Editing a Minibinder Against a Blastocatellia Peptidase Domain Protein

The target was the peptidase S24/S26A/S26B/S26C domain-containing protein from Blastocatellia bacterium.

Target sequence: MQPKGRIKRQRPQIEINPESLDFVRWAHFEITRNGHVSFRLGGSNMEPTIKYREMVTVAPIDVTTLQPGDIVLHCTPRDTAVVQRVVRFIYTPEGKFVITRGDNCLLENAPVPVEYVIGQIIAVERDGEQISLINPER

Starting binder sequence: QRDDRVDELLSSSGQSPEEVELLRKVYPELRAAGLTDFSSILRFLKKFKLSETQKDWILALARLR

All structures and binding effects described here were computed, and none was measured.

Trial 1. The edit Q to E at position 15, in a loop of the binder, was predicted to be harmful. Q15 had rested against target L107, whereas the variant could not be placed reliably on the target. Glutamate is close to glutamine in size, so its negative charge may have been unwelcome beside a nonpolar leucine. The starting design remained the best design so far.

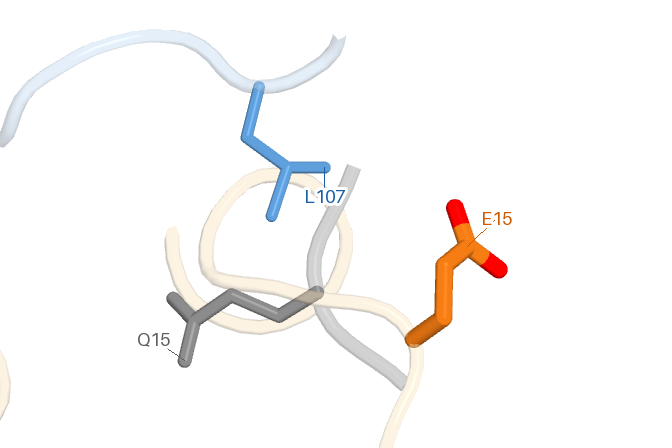
Q to E at position 15 is shown near target L107, with the old side chain in gray, the new one in orange and the target residue in blue. Throughout, dashed lines are the polar contacts of just the one model drawn; the text goes by what most predictions agree on, which may be fewer bonds.

Trial 2. With F to L at position 38 in helix 3 and R to H at position 63 in helix 4, the design ranked about the same. F38 had touched target R78, while R63 had lain against target F97 and P113 and hydrogen-bonded to Y116. The variant's position was uncertain, so contacts could not explain the tolerance. Neither edit was kept.

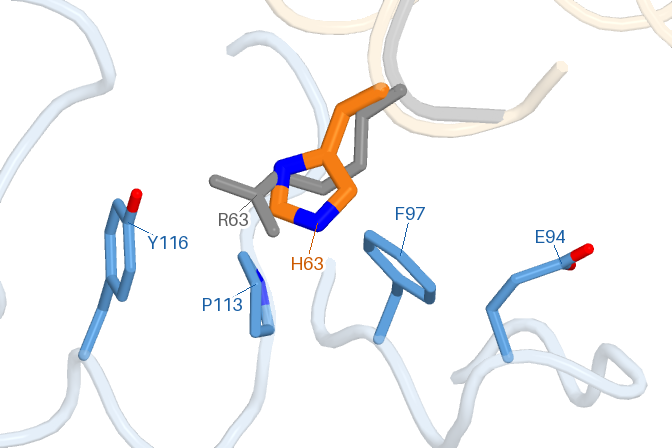
R to H at position 63 is shown with target E94, F97, P113 and Y116.

Trial 3. Combining L to A at position 9 in helix 1 with D to T at position 56 in helix 4 gave what was expected to be a weaker binder. L9 had made a nonpolar contact with target I90. D56 had sat against target P77 and R78, forming a salt bridge, a pairing of opposite charges, with the arginine. No dependable complex emerged for the variant. Either alanine's shorter reach or threonine's lack of charge could have been responsible, and both edits were dropped.

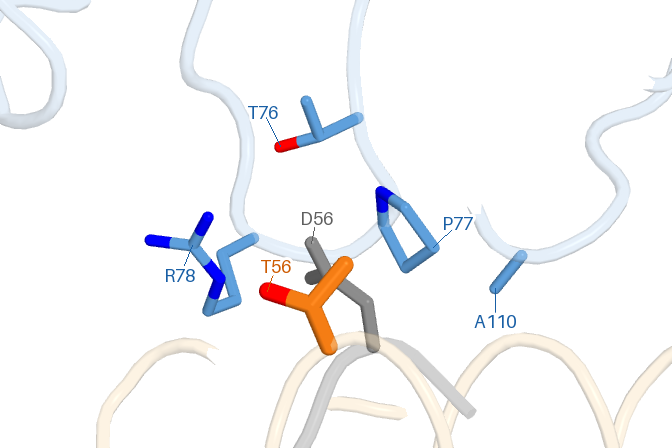
D to T at position 56 is shown with target T76, P77, R78 and A110, the variant being overlaid on the earlier design's pose.

Trial 4. The edits F to Y at position 38 and L to F at position 59, in helix 4, were predicted to be harmless together but brought no gain. The original residues had met target R78 and P77, respectively. Where the added hydroxyl and the new ring would sit was unclear, because the variant had no well-defined placement. The starting design was retained.

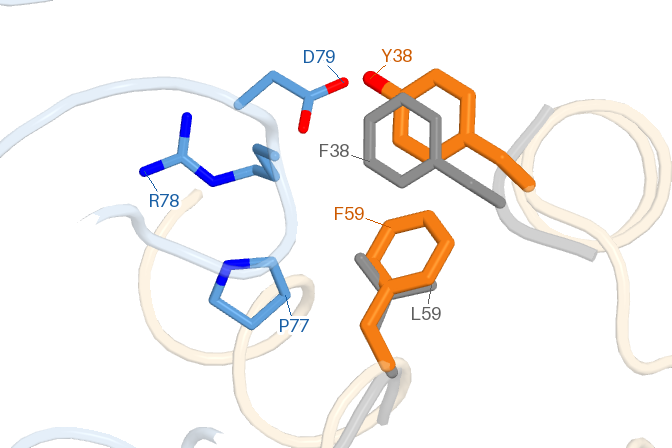
L to F at position 59 and F to Y at position 38 are shown with target P77, R78 and D79.

Trial 5. A variant with Q to N at position 15 and D to N at position 56 ranked lower and was set aside. Its contacts could not be assigned with confidence. The first edit shortened the side chain that had reached target L107, and the second removed the charge that had paired with target R78. Either could have contributed.

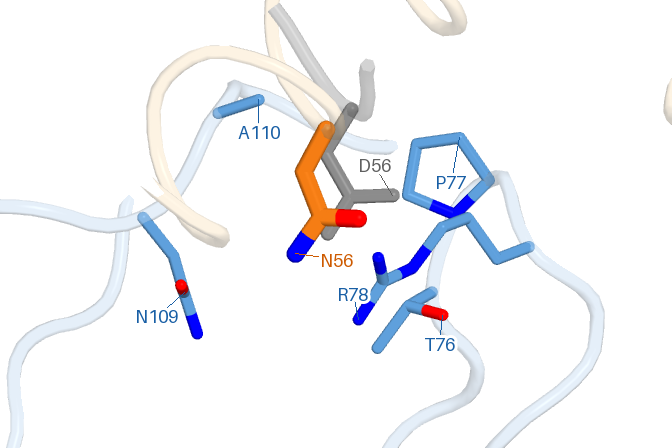
D to N at position 56 is shown with target T76, P77, R78, N109 and A110.

Trial 6. D to N at position 56, now paired with R to Q at position 65, was predicted to be harmful. Again the binder had no reliable placement. R65, its last residue, had made no lasting target contact, which pointed to the salt bridge between D56 and target R78 as the likelier loss. Asparagine keeps roughly the shape of aspartate without its charge. This remained an inference, since position 56 had not been edited alone, and neither edit was carried forward.

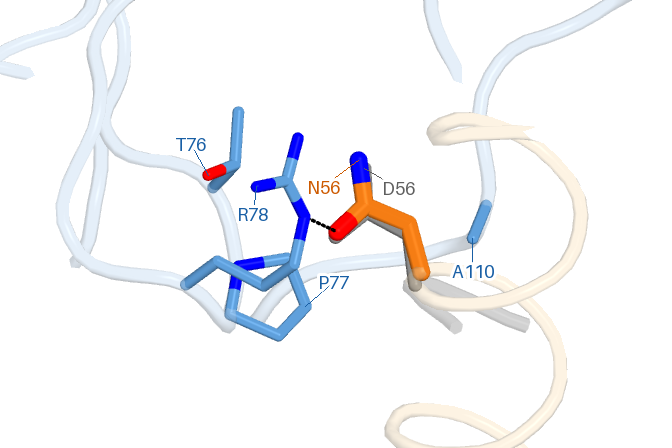
D to N at position 56 is shown with target T76, P77, R78 and A110.

Trial 7. With D to E at position 4 in helix 1 and F to M at position 38, the design ranked far higher. Neither residue at position 4 held a steady contact with the target. F38 had touched only target R78, whereas M38 lay against both R78 and D79. A flexible methionine may have fitted this charged surface more easily than a rigid ring, while glutamate generally favors a helix more than aspartate does. The contributions could not be separated, and both edits entered the best design so far.

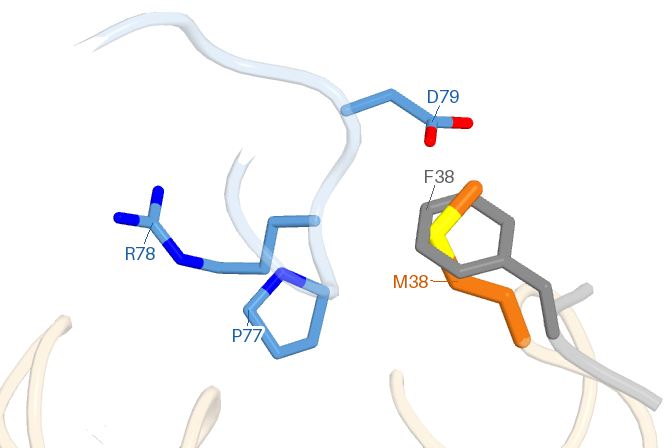
F to M at position 38 is shown with target P77, R78 and D79.

Trial 8. On this new background, M to L at position 38 was predicted to be harmless. Leucine met target R78 and D79 as methionine had, and binder K55 also came against R78. The site thus appeared to accept either nonaromatic, nonpolar side chain. Leucine had brought no improvement over the start in trial 2, but that variant had also differed at positions 4 and 63. M38 was kept.

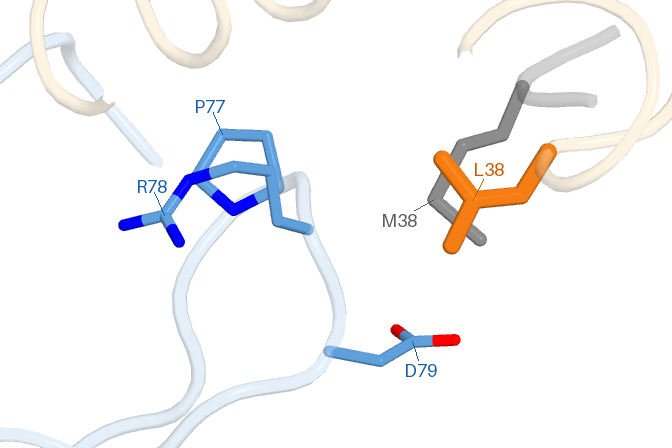
M to L at position 38 is shown with target P77, R78 and D79.

Trial 9. The single edit W to L at position 57, in helix 4, was expected to give a far weaker binder. W57 had spread across target N109, A110 and P111, and with leucine there the complex could no longer be modelled with confidence. Nonpolar character alone seemed insufficient: this target loop probably needed the broad, flat surface of the indole ring. W57 stayed.

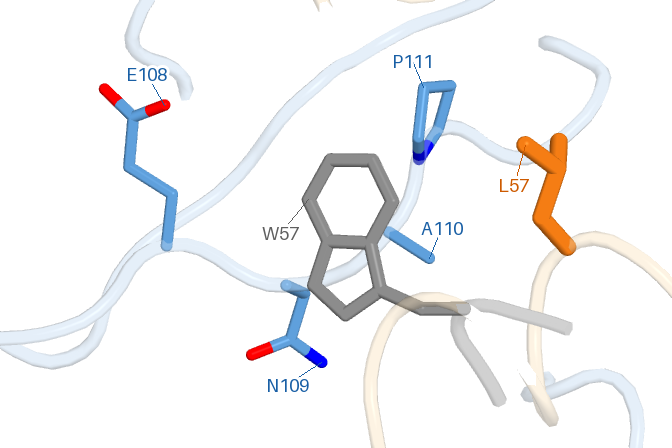
W to L at position 57 is shown with target E108, N109, A110 and P111.

Trial 10. Two edits in helix 1, R to Y at position 5 and S to D at position 12, left the ranking essentially unchanged. R5 had only grazed target T92, P93 and E94, whereas Y5 settled against T92. S12 had hydrogen-bonded to target R88, but D12 merely brushed R88 and E108, forming no salt bridge despite the nearby arginine. A gain may have offset a loss, or neither may have mattered much. The edits were not adopted.

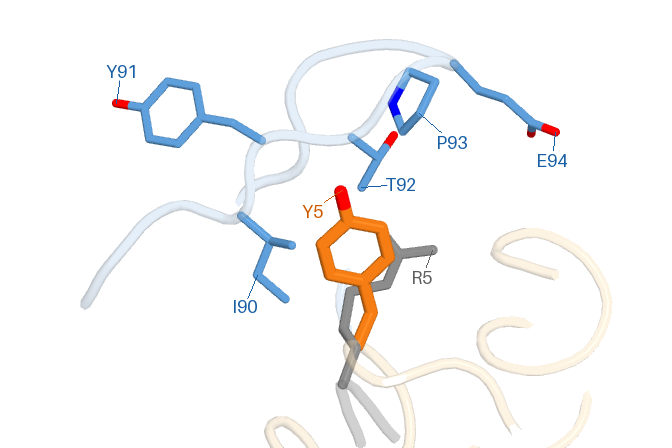
R to Y at position 5 is shown with target I90, Y91, T92, P93 and E94.

Trial 11. At the same sites, R to K at position 5 and S to L at position 12 were predicted to be very harmful. The variant lacked a trustworthy placement. Lysine preserved the charge of a residue with only marginal contacts, so leucine was the likelier cause, bringing nonpolar bulk near the charged target residues R88 and E108. Loss of the serine hydrogen bond alone was a poor explanation, as trial 10 had tolerated it. Neither edit was tested separately, and both were discarded.

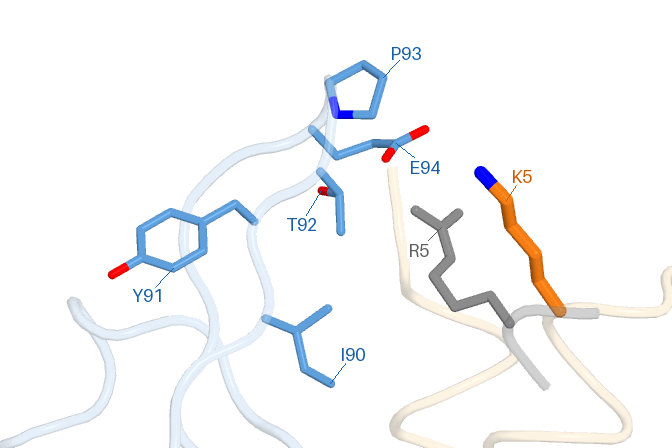
R to K at position 5 is shown with target I90, Y91, T92, P93 and E94, the variant being overlaid on the earlier design's pose.

Trial 12. The edit Q to F at position 15 was predicted to be very helpful. In the best design so far, Q15 had only skimmed target L107, but phenylalanine packed against it. Elsewhere, binder W57 gained contact with target E108 and a hydrogen bond to its backbone, and binder K55 met target R78. Binder S12 lost its hydrogen bond to target R88, and binder R63 its contact with target P113. Covering the leucine with a nonpolar ring plausibly drove the gain, consistent with the lower ranks of the variants carrying E15 or N15. F15 was carried forward.

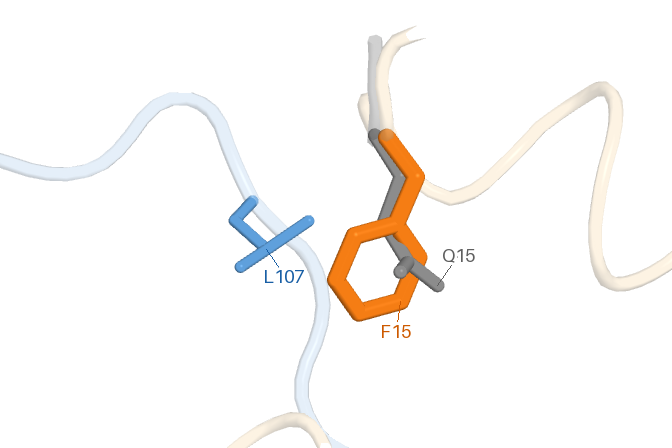
Q to F at position 15 is shown with target L107.

Trial 13. After E to L at position 52, in helix 4, the design ranked far lower. E52 had engaged target R78 through packing, a salt bridge and a backbone hydrogen bond, and L52 kept only the packing. Binder K55 also lost touch with R78, although binder S12 regained its bond to target R88. A bulky nonpolar side chain may have been ill suited to this charged spot, so the result did not establish that the lost bonds were themselves required. E52 was retained.

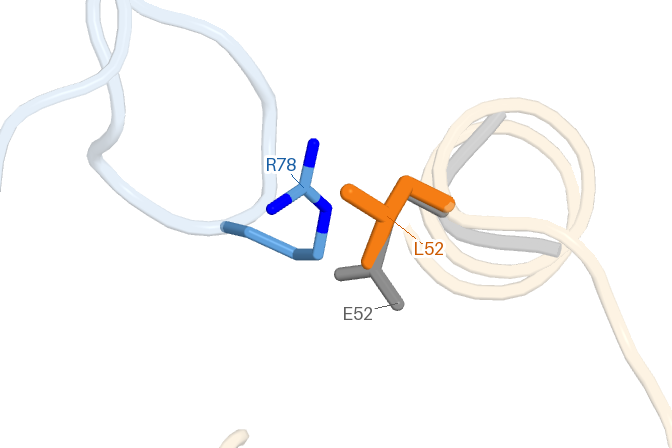
E to L at position 52 is shown with target R78.

Trial 14. F to W at position 15 together with L to W at position 59 was predicted to make little difference. W15 still covered target L107. L59 had touched target P77 and R78, while W59 reached P77, P113 and Y116. In helix 1, R5 gained contact with target I90 and a hydrogen bond to the backbone of Y91, and L9 reached target P111. However, target R78 lost its packing with binder M38 and K55, and its backbone lost a hydrogen bond from binder D56. The larger rings appeared to trade one set of contacts for another, and they were not kept.

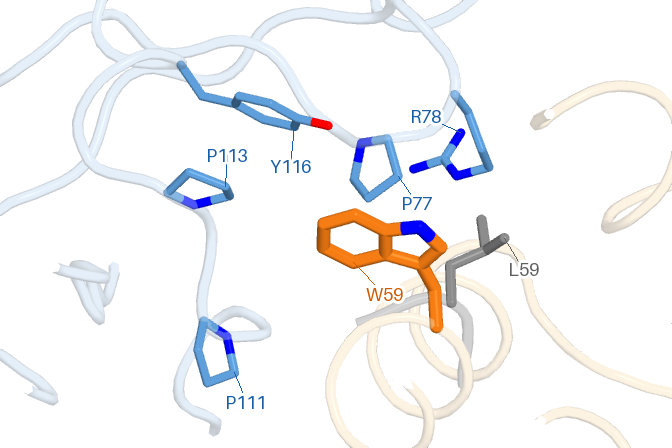
L to W at position 59 is shown with target P77, R78, P111, P113 and Y116.

Trial 15. The variant with S to N at position 12 and L to I at position 59 was expected to be a stronger binder. S12 had been only lightly in touch with target R88 and E108, whereas N12 rested against R88. I59 kept leucine's contacts with target P77 and R78, and binder L9 gained one with target P111. Asparagine may have supplied extra reach while staying polar, or isoleucine's different branching may have adjusted the fit. Neither could be credited alone, and the variant became the best design so far.

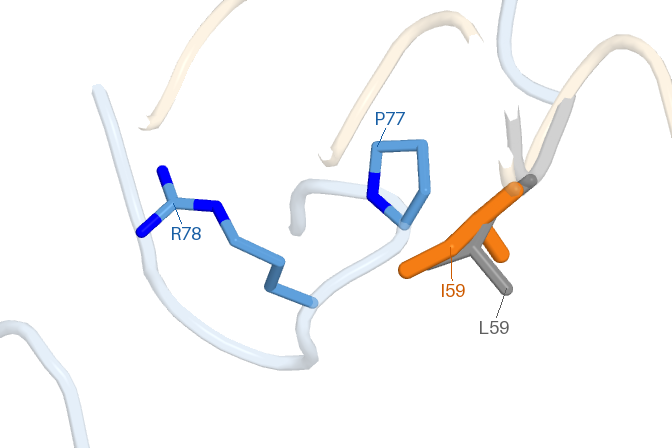
L to I at position 59 is shown with target P77 and R78.

Trial 16. Two edits in helix 4, I to V at position 58 and A to T at position 60, were predicted to be harmless but no improvement. Position 58 had no persistent target contact in either form. A60 had grazed target P77, A110 and P111, while T60 lay against P111 and hydrogen-bonded to its backbone. Binder N12, however, lost its contact with target R88, which may have cancelled any benefit. Both edits were left behind.

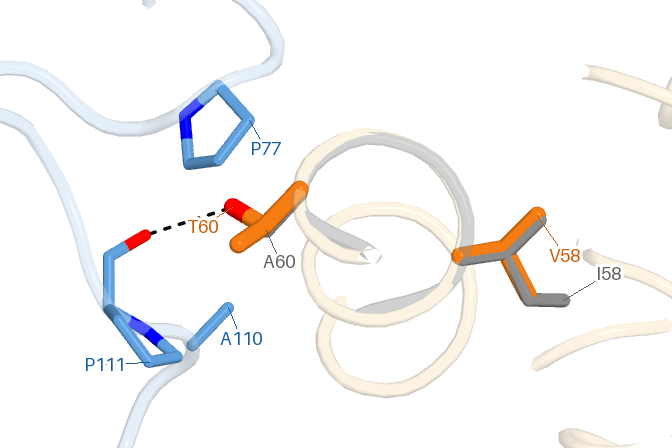
A to T at position 60 and I to V at position 58 are shown with target P77, A110 and P111, the old binder being overlaid on the new pose.

Trial 17. With E to S at position 52, the design ranked about level with the best design so far. Serine made only a glancing contact with target R78, in place of glutamate's packing, salt bridge and backbone hydrogen bond. Those interactions therefore seemed dispensable, at least on this background. The penalty in trial 13 more likely came from introducing leucine than from removing glutamate, though the contacts alone did not explain the contrast. The edit was not adopted.

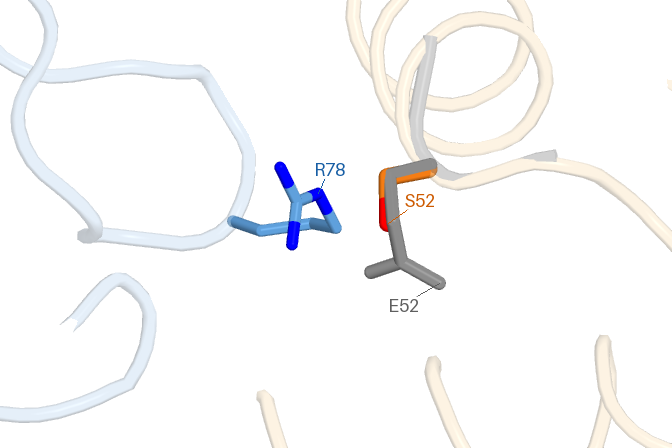
E to S at position 52 is shown with target R78.

The best design overall came from trial 15. It carried D to E at position 4, S to N at position 12, Q to F at position 15, F to M at position 38 and L to I at position 59. It ranked far higher than the starting design, and its interface was predicted with confidence.

Final binder sequence: QRDERVDELLSNSGFSPEEVELLRKVYPELRAAGLTDMSSILRFLKKFKLSETQKDWIIALARLR

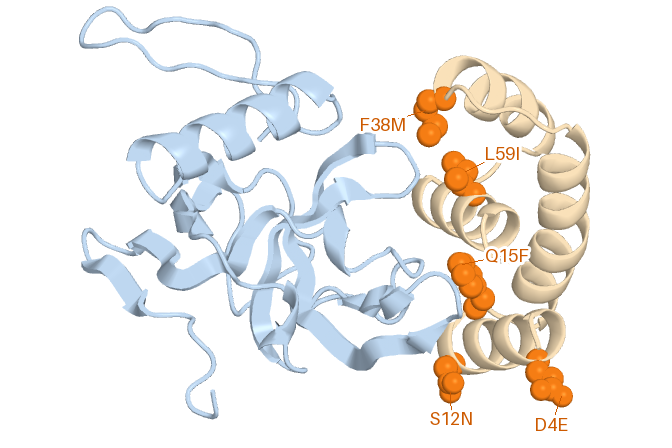
The whole final complex is shown with the target in pale blue, the binder in pale orange and the side chains that differ from the start as orange spheres.

Taken together, the predictions favored a binder that engaged two target loops, one at P77 and R78 and the other from L107 to P111. Along the latter, they favored aromatic side chains: F at binder position 15 against target L107, with W tolerated in a paired edit, and W at binder position 57 across target E108 to P111. Around target P77 and R78, they favored a negatively charged D at binder position 56, M or L at position 38 and a nonpolar residue such as I at position 59, though this evidence came mostly from paired edits. Binder position 52 accepted polar E or S. In helix 1, the favored design placed nonpolar L9 against target I90 and P111 and polar N12 against target R88, while the contribution of binder E4 remained unresolved.

The clearest things to avoid, according to the predictions, were E at binder position 15 and L at positions 52 and 57. Paired edits also argued against removing the charge at position 56 or placing L at position 12. Extra contacts were not enough to raise the ranking when they came with losses at target R78 or R88.